Biochemist: The target is 4a-hydroxytetrahydrobiopterin dehydratase from Bacteroidia.

Target sequence: MNILIDQGWSEIDSKLIKNYVLTNFVEAINFINLIAESAENMDHHPDLKLYNYKNVRITLTTHSSGRITDKDIDLAKQVDQIYESMK

Starting minibinder: GKSKELKKLIEKVKAFNKEKEAFDYKSLLAFGKEALSAAAKKIDKKAAKLLKEIRALVDKYLKDDAELKEIIENFPFGDELVKFLEKALKKNQ

The two are predicted to dock like this:
């Protein structure tokens, strides 16, 4: 949890939220596609919003539990790794 | 003139935002990753052309505005850019 907060994740209403800025629309779509691959591999899916041309907001929670679980934390770390690989 | 150029640019930004809102990720992905990529590239081509026009107008009439520079870098084509340009238009009327 502290590692995610230091990386810019916010915990709000039992959800992990982070906004990312990509270089352009193509790169934002590439980012979303890579996240979708991780989500399928984990069988755990985030909420994704593409907004303002090249911005992506990721929201993570475990709906069946109504709270943040280890699956959310693990996927959040993978999303950050994907973003760093695209810099 | 300045006011006419600003008004034209504002309308172009609004039109581009409408086109971005019509981008349907799920429908395009259903036709395949190539269709999705081609549609995304088309958006970026239009965005690059429009950004060039915005920067040219800024350099000509609105240079050295740090707030505008940050808007263009992080939130291009959004409500904040449109509001900024509309304010600039009003100031020159």

All structures and binding outcomes here come from computation rather than experiment.

What does L36F do?

Structural biologist: Leu36, in the binder's third helix, rests against target Ile29. With phenylalanine there, predicted affinity is lower, so leucine stays. The mutant cannot be placed reliably on the target, but a rigid ring may fit this space poorly.

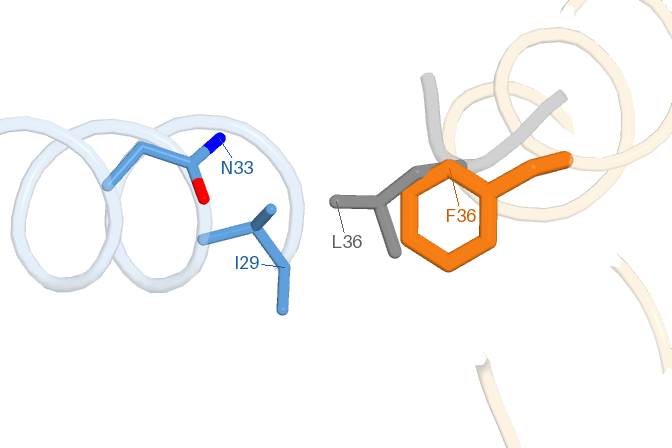
L36F overlaid on the earlier design's pose, with the old side chain gray, the new one orange, and target Ile29 and Asn33 blue. In every panel, a dashed line is a polar contact in that particular model; only those that persist from model to model count as bonds in the text.

Biochemist: What about S37I, next door?

Structural biologist: Binder Ser37 makes no consistent contact with the target. The modelled interaction gets much stronger, and this mutant becomes the working design. Ile37 only grazes target Ile29 and Asn30, too little to explain so large a gain. It may extend the hydrophobic face of the third helix.

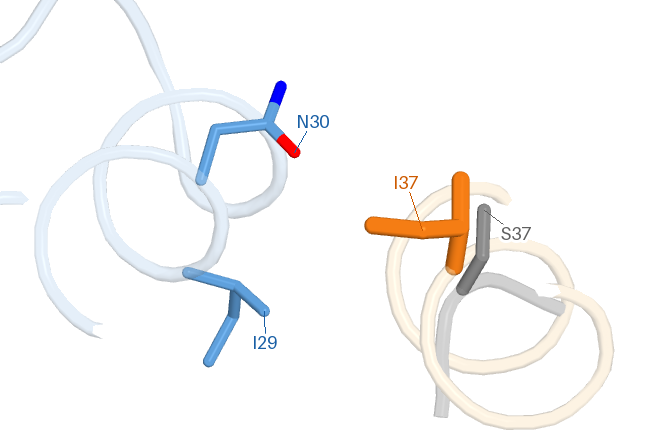
S37I beside target Ile29 and Asn30.

Biochemist: How does F16D fare?

Structural biologist: Phe16, in the binder's first helix, lies against target Tyr53. Predicted affinity is far lower with aspartate, and the edit is dropped. No dependable pose emerges. Replacing a large hydrophobic ring with a short, charged group probably disrupts packing near Tyr53 or within the binder.

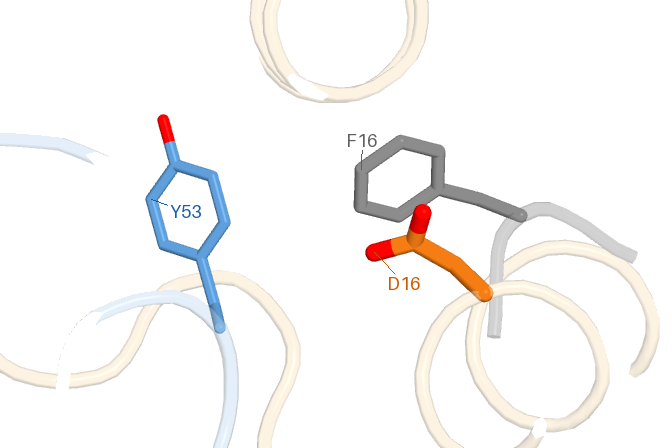
F16D with target Tyr53.

Biochemist: And F84A?

Structural biologist: Phe84 sits in the binder's fifth helix, without a lasting target contact. Predicted affinity is about the same, and the working design keeps phenylalanine. Ala84 does not engage the target either. A backbone hydrogen bond from binder Glu73 to target Lys54 disappears, apparently at little cost.

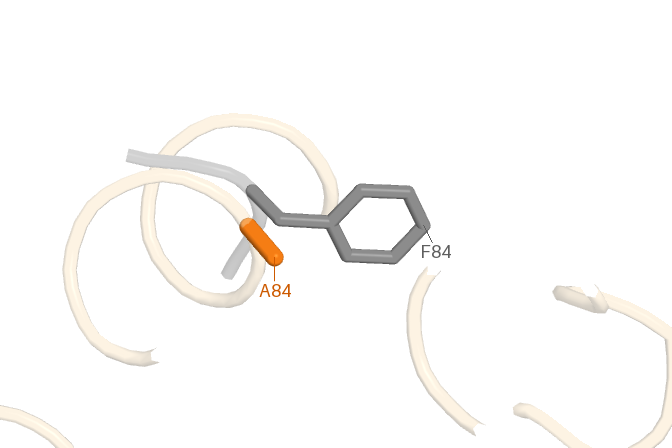
F84A, with no target residue near enough to draw.

Biochemist: What happens with N74T?

Structural biologist: Asn74, in the binder's fourth helix, brushes target Lys54 and Asn55. The modelled interaction is essentially unchanged, so Asn74 remains. Threonine keeps only a light touch on Lys54, suggesting that neither side chain contributes much here.

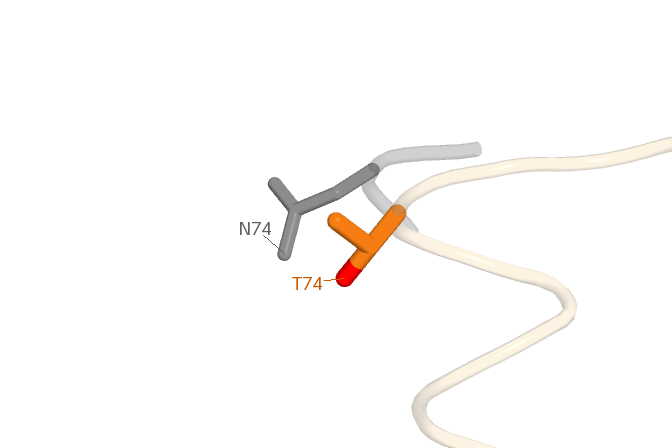
N74T, with no target residue within drawing range.

Biochemist: What is the effect of I43V?

Structural biologist: Ile43, in the binder's third helix, meets target Phe25. Valine leaves predicted affinity roughly level and is not carried forward. It still reaches the same ring, so the extra carbon of isoleucine seems dispensable when a branched hydrophobic side chain remains.

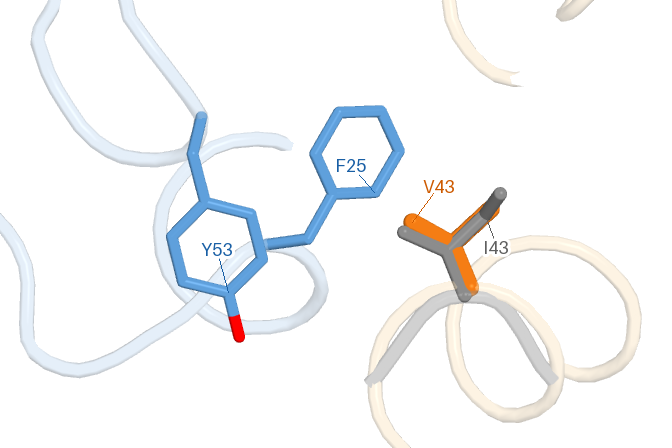
I43V with target Phe25 and Tyr53.

Biochemist: How about F23L?

Structural biologist: Binder Phe23, in the loop between the first two helices, nestles against target Phe25 and Ile29. The modelled interaction gets much weaker, so Phe23 stays. The mutant's placement is uncertain. Leucine is also hydrophobic, which suggests that this position needs the reach or flat face of the ring as well.

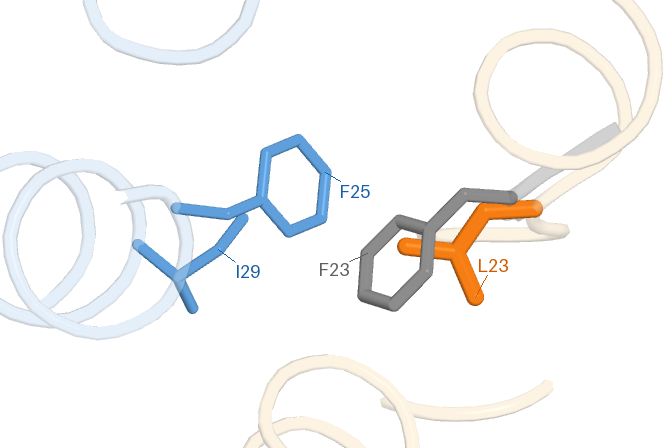
F23L beside target Phe25 and Ile29.

Biochemist: What does L36W give?

Structural biologist: This again replaces the binder leucine touching target Ile29. Predicted affinity is much lower, and the edit is set aside. There is no trustworthy pose to inspect, but tryptophan, like phenylalanine, plausibly brings more rigid bulk than the site accommodates.

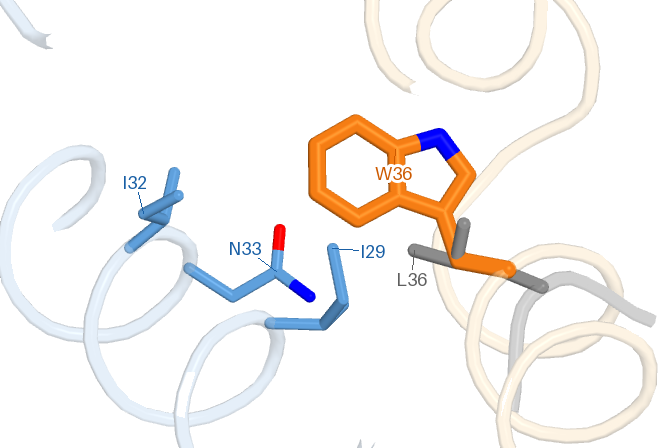
L36W with target Ile29, Ile32 and Asn33.

Biochemist: And D44F?

Structural biologist: Asp44, in the binder's third helix, contacts target Asn24 and Phe25. It also hydrogen-bonds to the target backbone at Phe25 and Val26, and to target Tyr53. Phenylalanine makes the modelled interaction far weaker, so Asp44 is retained. No reliable arrangement is found. Aspartate probably caps the start of the target helix, where backbone NH groups need partners, and a phenyl ring adds bulk without supplying those bonds.

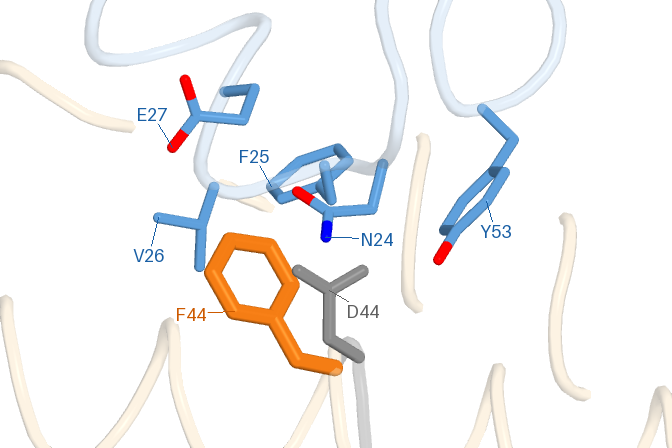
D44F overlaid on the earlier design's pose, with target Asn24, Phe25, Val26, Glu27 and Tyr53.

Biochemist: What comes of A40I?

Structural biologist: Binder Ala40, a turn before Asp44 in the third helix, sits against target Phe25 and Val26. Predicted affinity is far lower, and alanine stays. The mutant has no well-defined binding position. Alanine's methyl group likely lets the binder and target helices approach closely, whereas branched isoleucine would hold them apart.

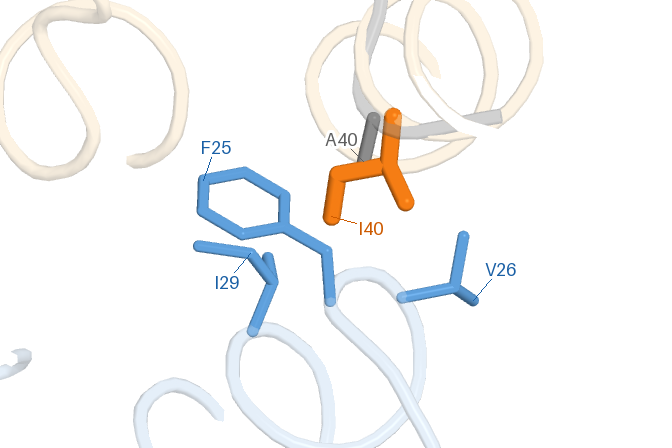
A40I overlaid on the earlier design's pose, with target Phe25, Val26 and Ile29.

Biochemist: How does F31K turn out?

Structural biologist: Phe31, in the binder's second helix, has no persistent contact with the target. Predicted affinity is higher with lysine, so F31K joins S37I in the working design. Lys31 has no such contact either, leaving the gain unexplained by the interface. If the position faces solvent, a charged, helix-friendly residue may suit the binder's fold better.

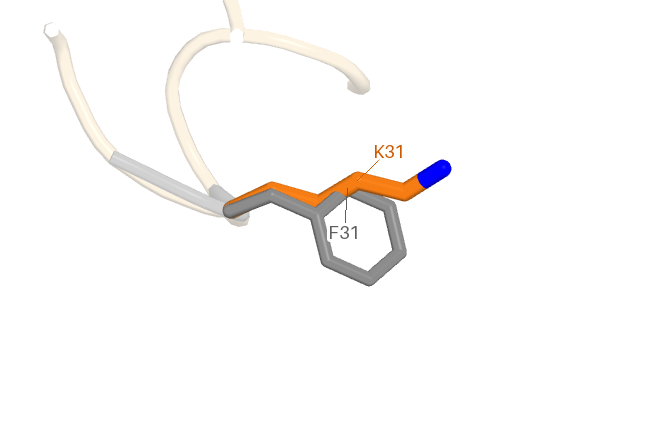
F31K, with no target residue close enough to show.

Biochemist: What about K20L?

Structural biologist: Lys20, in the binder's first helix, lies against target Phe25 and Tyr53. The modelled interaction gets stronger, and the working design takes on K20L. Leucine touches the same two rings, probably offering them a well-fitting nonpolar surface without bringing a charge along. Elsewhere, target Asn55 gains a backbone hydrogen bond with binder Asn74 and packing from binder Phe75, while binder Phe16 eases away from Tyr53. The benefit may therefore be partly indirect.

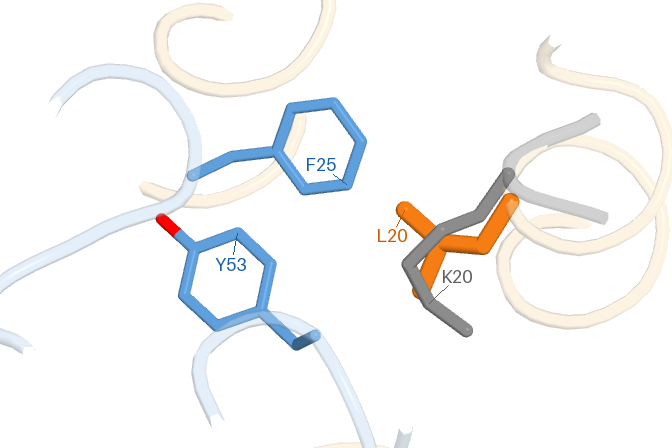
K20L with target Phe25 and Tyr53.

Biochemist: What does Y25F do?

Structural biologist: Binder Tyr25, in the second helix, presses against target Ile29 and Ile32 and hydrogen-bonds to target Asn33. Predicted affinity is lower for this mutant, so tyrosine is kept. The new ring still meets both isoleucines, but the hydrogen bond is gone. Since only the hydroxyl is removed, that bond is a likely source of the difference.

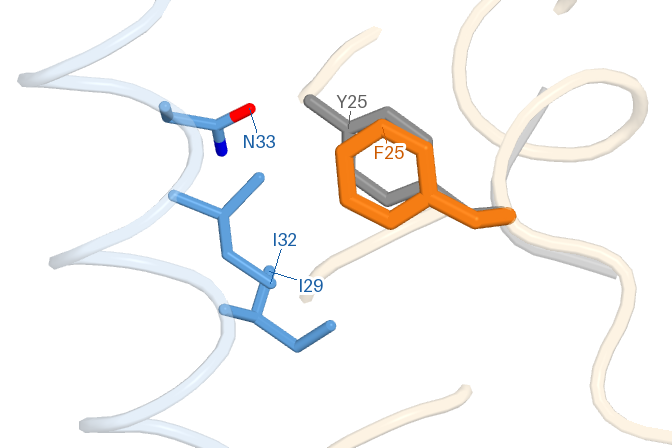
Binder edit Y25F with target Ile29, Ile32 and Asn33.

Biochemist: And L20F?

Structural biologist: Binder Leu20 contacts target Phe25 and Tyr53. With phenylalanine the modelled interaction gets weaker, and Leu20 stays. The ring keeps both partners and adds target Leu50 and Tyr51, while binder Phe16 settles back against Tyr53. The wider contacts do not explain the loss. Perhaps leucine fits comfortably where the larger ring introduces strain.

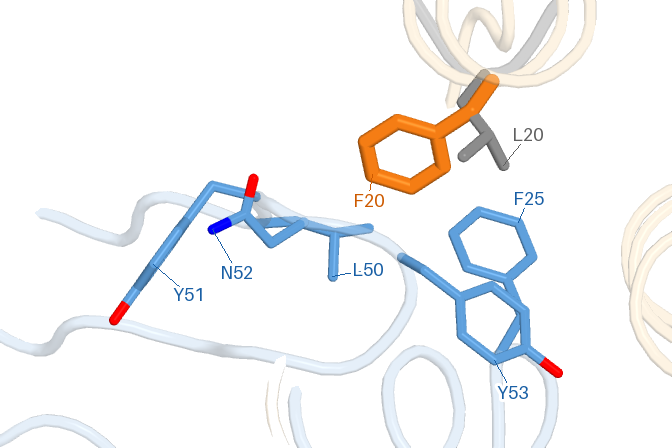
L20F with target Phe25, Leu50, Tyr51, Asn52 and Tyr53.

Biochemist: What happens with F16I?

Structural biologist: In the working design, binder Phe16 only skims target Tyr53. Isoleucine gives lower predicted affinity and is not adopted. It makes no regular contact with the target. As aspartate also does worse here, the ring may matter both for reaching Tyr53 and for supporting neighboring binder side chains.

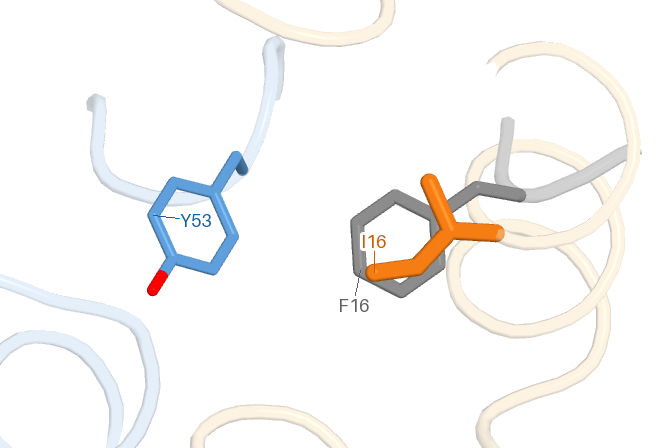
F16I near target Tyr53.

Biochemist: How does L36Q fare?

Structural biologist: Binder Leu36 still leans on target Ile29. Predicted affinity hardly moves, so the working design is unchanged. Glutamine preserves the Ile29 contact and hydrogen-bonds to target Asn33. Meanwhile, binder Tyr25 loses its bond to Asn33, and target Asn55 loses its bond with binder Asn74 and its packing with binder Phe75. The gains and losses may cancel, and a slender, flexible side chain seems to fit even when polar.

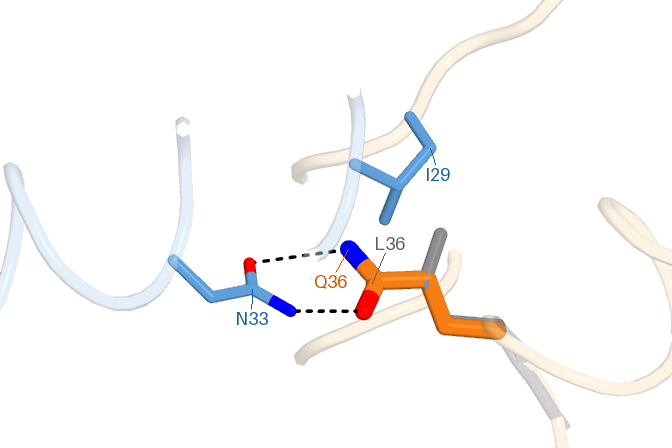
L36Q beside target Ile29 and Asn33.

Biochemist: What is the effect of D44G?

Structural biologist: Binder Asp44 is tucked against target Asn24, Phe25 and Tyr53, with hydrogen bonds to Tyr53 and to the target backbone at Phe25 and Val26. Predicted affinity is far lower with glycine, so aspartate stays. The mutant's position on the target is unresolved. Since removing the side chain and enlarging it both cost heavily, the missing carboxylate bonds are the likely common cause. Glycine may also loosen the binder's helix.

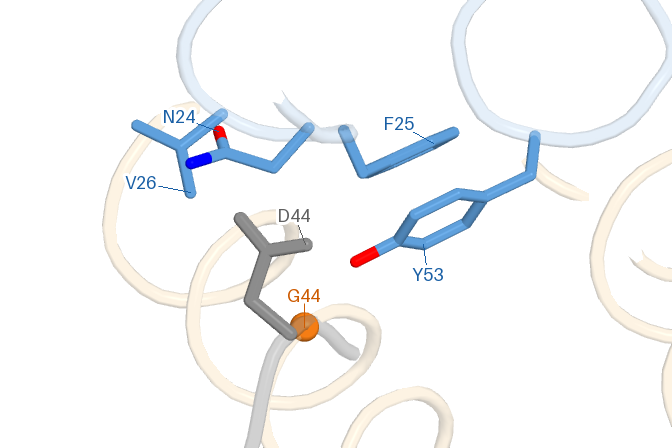
D44G with target Asn24, Phe25, Val26 and Tyr53.

Biochemist: What does L36F do in the current working design?

Structural biologist: Phenylalanine again replaces the binder leucine against target Ile29, this time with K20L/F31K/S37I present. The modelled interaction gets much weaker, and Leu36 is retained. Phe36 contacts target Ile29 and Asn33, while binder Tyr25 loses its hydrogen bond to Asn33 and picks up target Leu50. The ring appears to crowd Tyr25 aside and, unlike glutamine, offers no replacement bond.

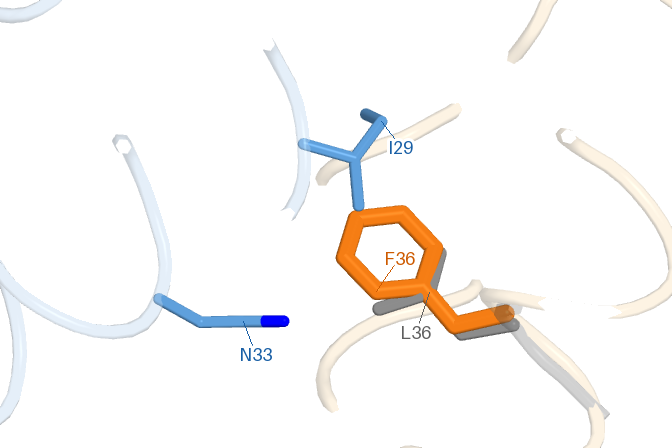
L36F beside target Ile29 and Asn33.

Biochemist: Which design comes out best overall?

Structural biologist: The K20L/F31K/S37I mutant does. Its predicted affinity is far higher than that of the starting design, and its interface is modelled with confidence.

Final sequence: GKSKELKKLIEKVKAFNKELEAFDYKSLLAKGKEALIAAAKKIDKKAAKLLKEIRALVDKYLKDDAELKEIIENFPFGDELVKFLEKALKKNQ

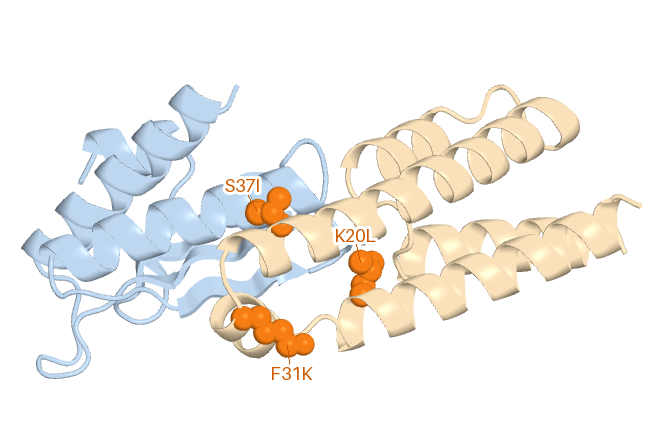
The whole final complex, with the target pale blue, the binder pale orange, and the K20L/F31K/S37I side chains as orange spheres.

Biochemist: So what does this target want from a binder?

Structural biologist: The predictions favor a snug nonpolar cover over target Phe25, Val26, Ile29 and Tyr53, secured by well-placed hydrogen bonds. On the binder, that means aspartate at 44 to meet the start of the target helix, and tyrosine at 25 to reach target Asn33. The packing works best with phenylalanine at binder positions 16 and 23, leucine at 20 and a small alanine at 40. Position 36 takes leucine or glutamine, and 43 takes isoleucine or valine. Isoleucine at 37 and lysine at 31 are also favored, though direct contacts do little to explain why. Binder Phe75, Pro76 and Phe77 cover the target from Tyr53 to Asn55, but no mutant tests them.

The predictions argue against aromatic bulk at binder positions 20 and 36, a large branched side chain at 40, and the loss of the rings at 16 and 23, the hydroxyl at 25 or the carboxylate at 44. A side chain that fits its space appears to count for more than one that touches more of the target.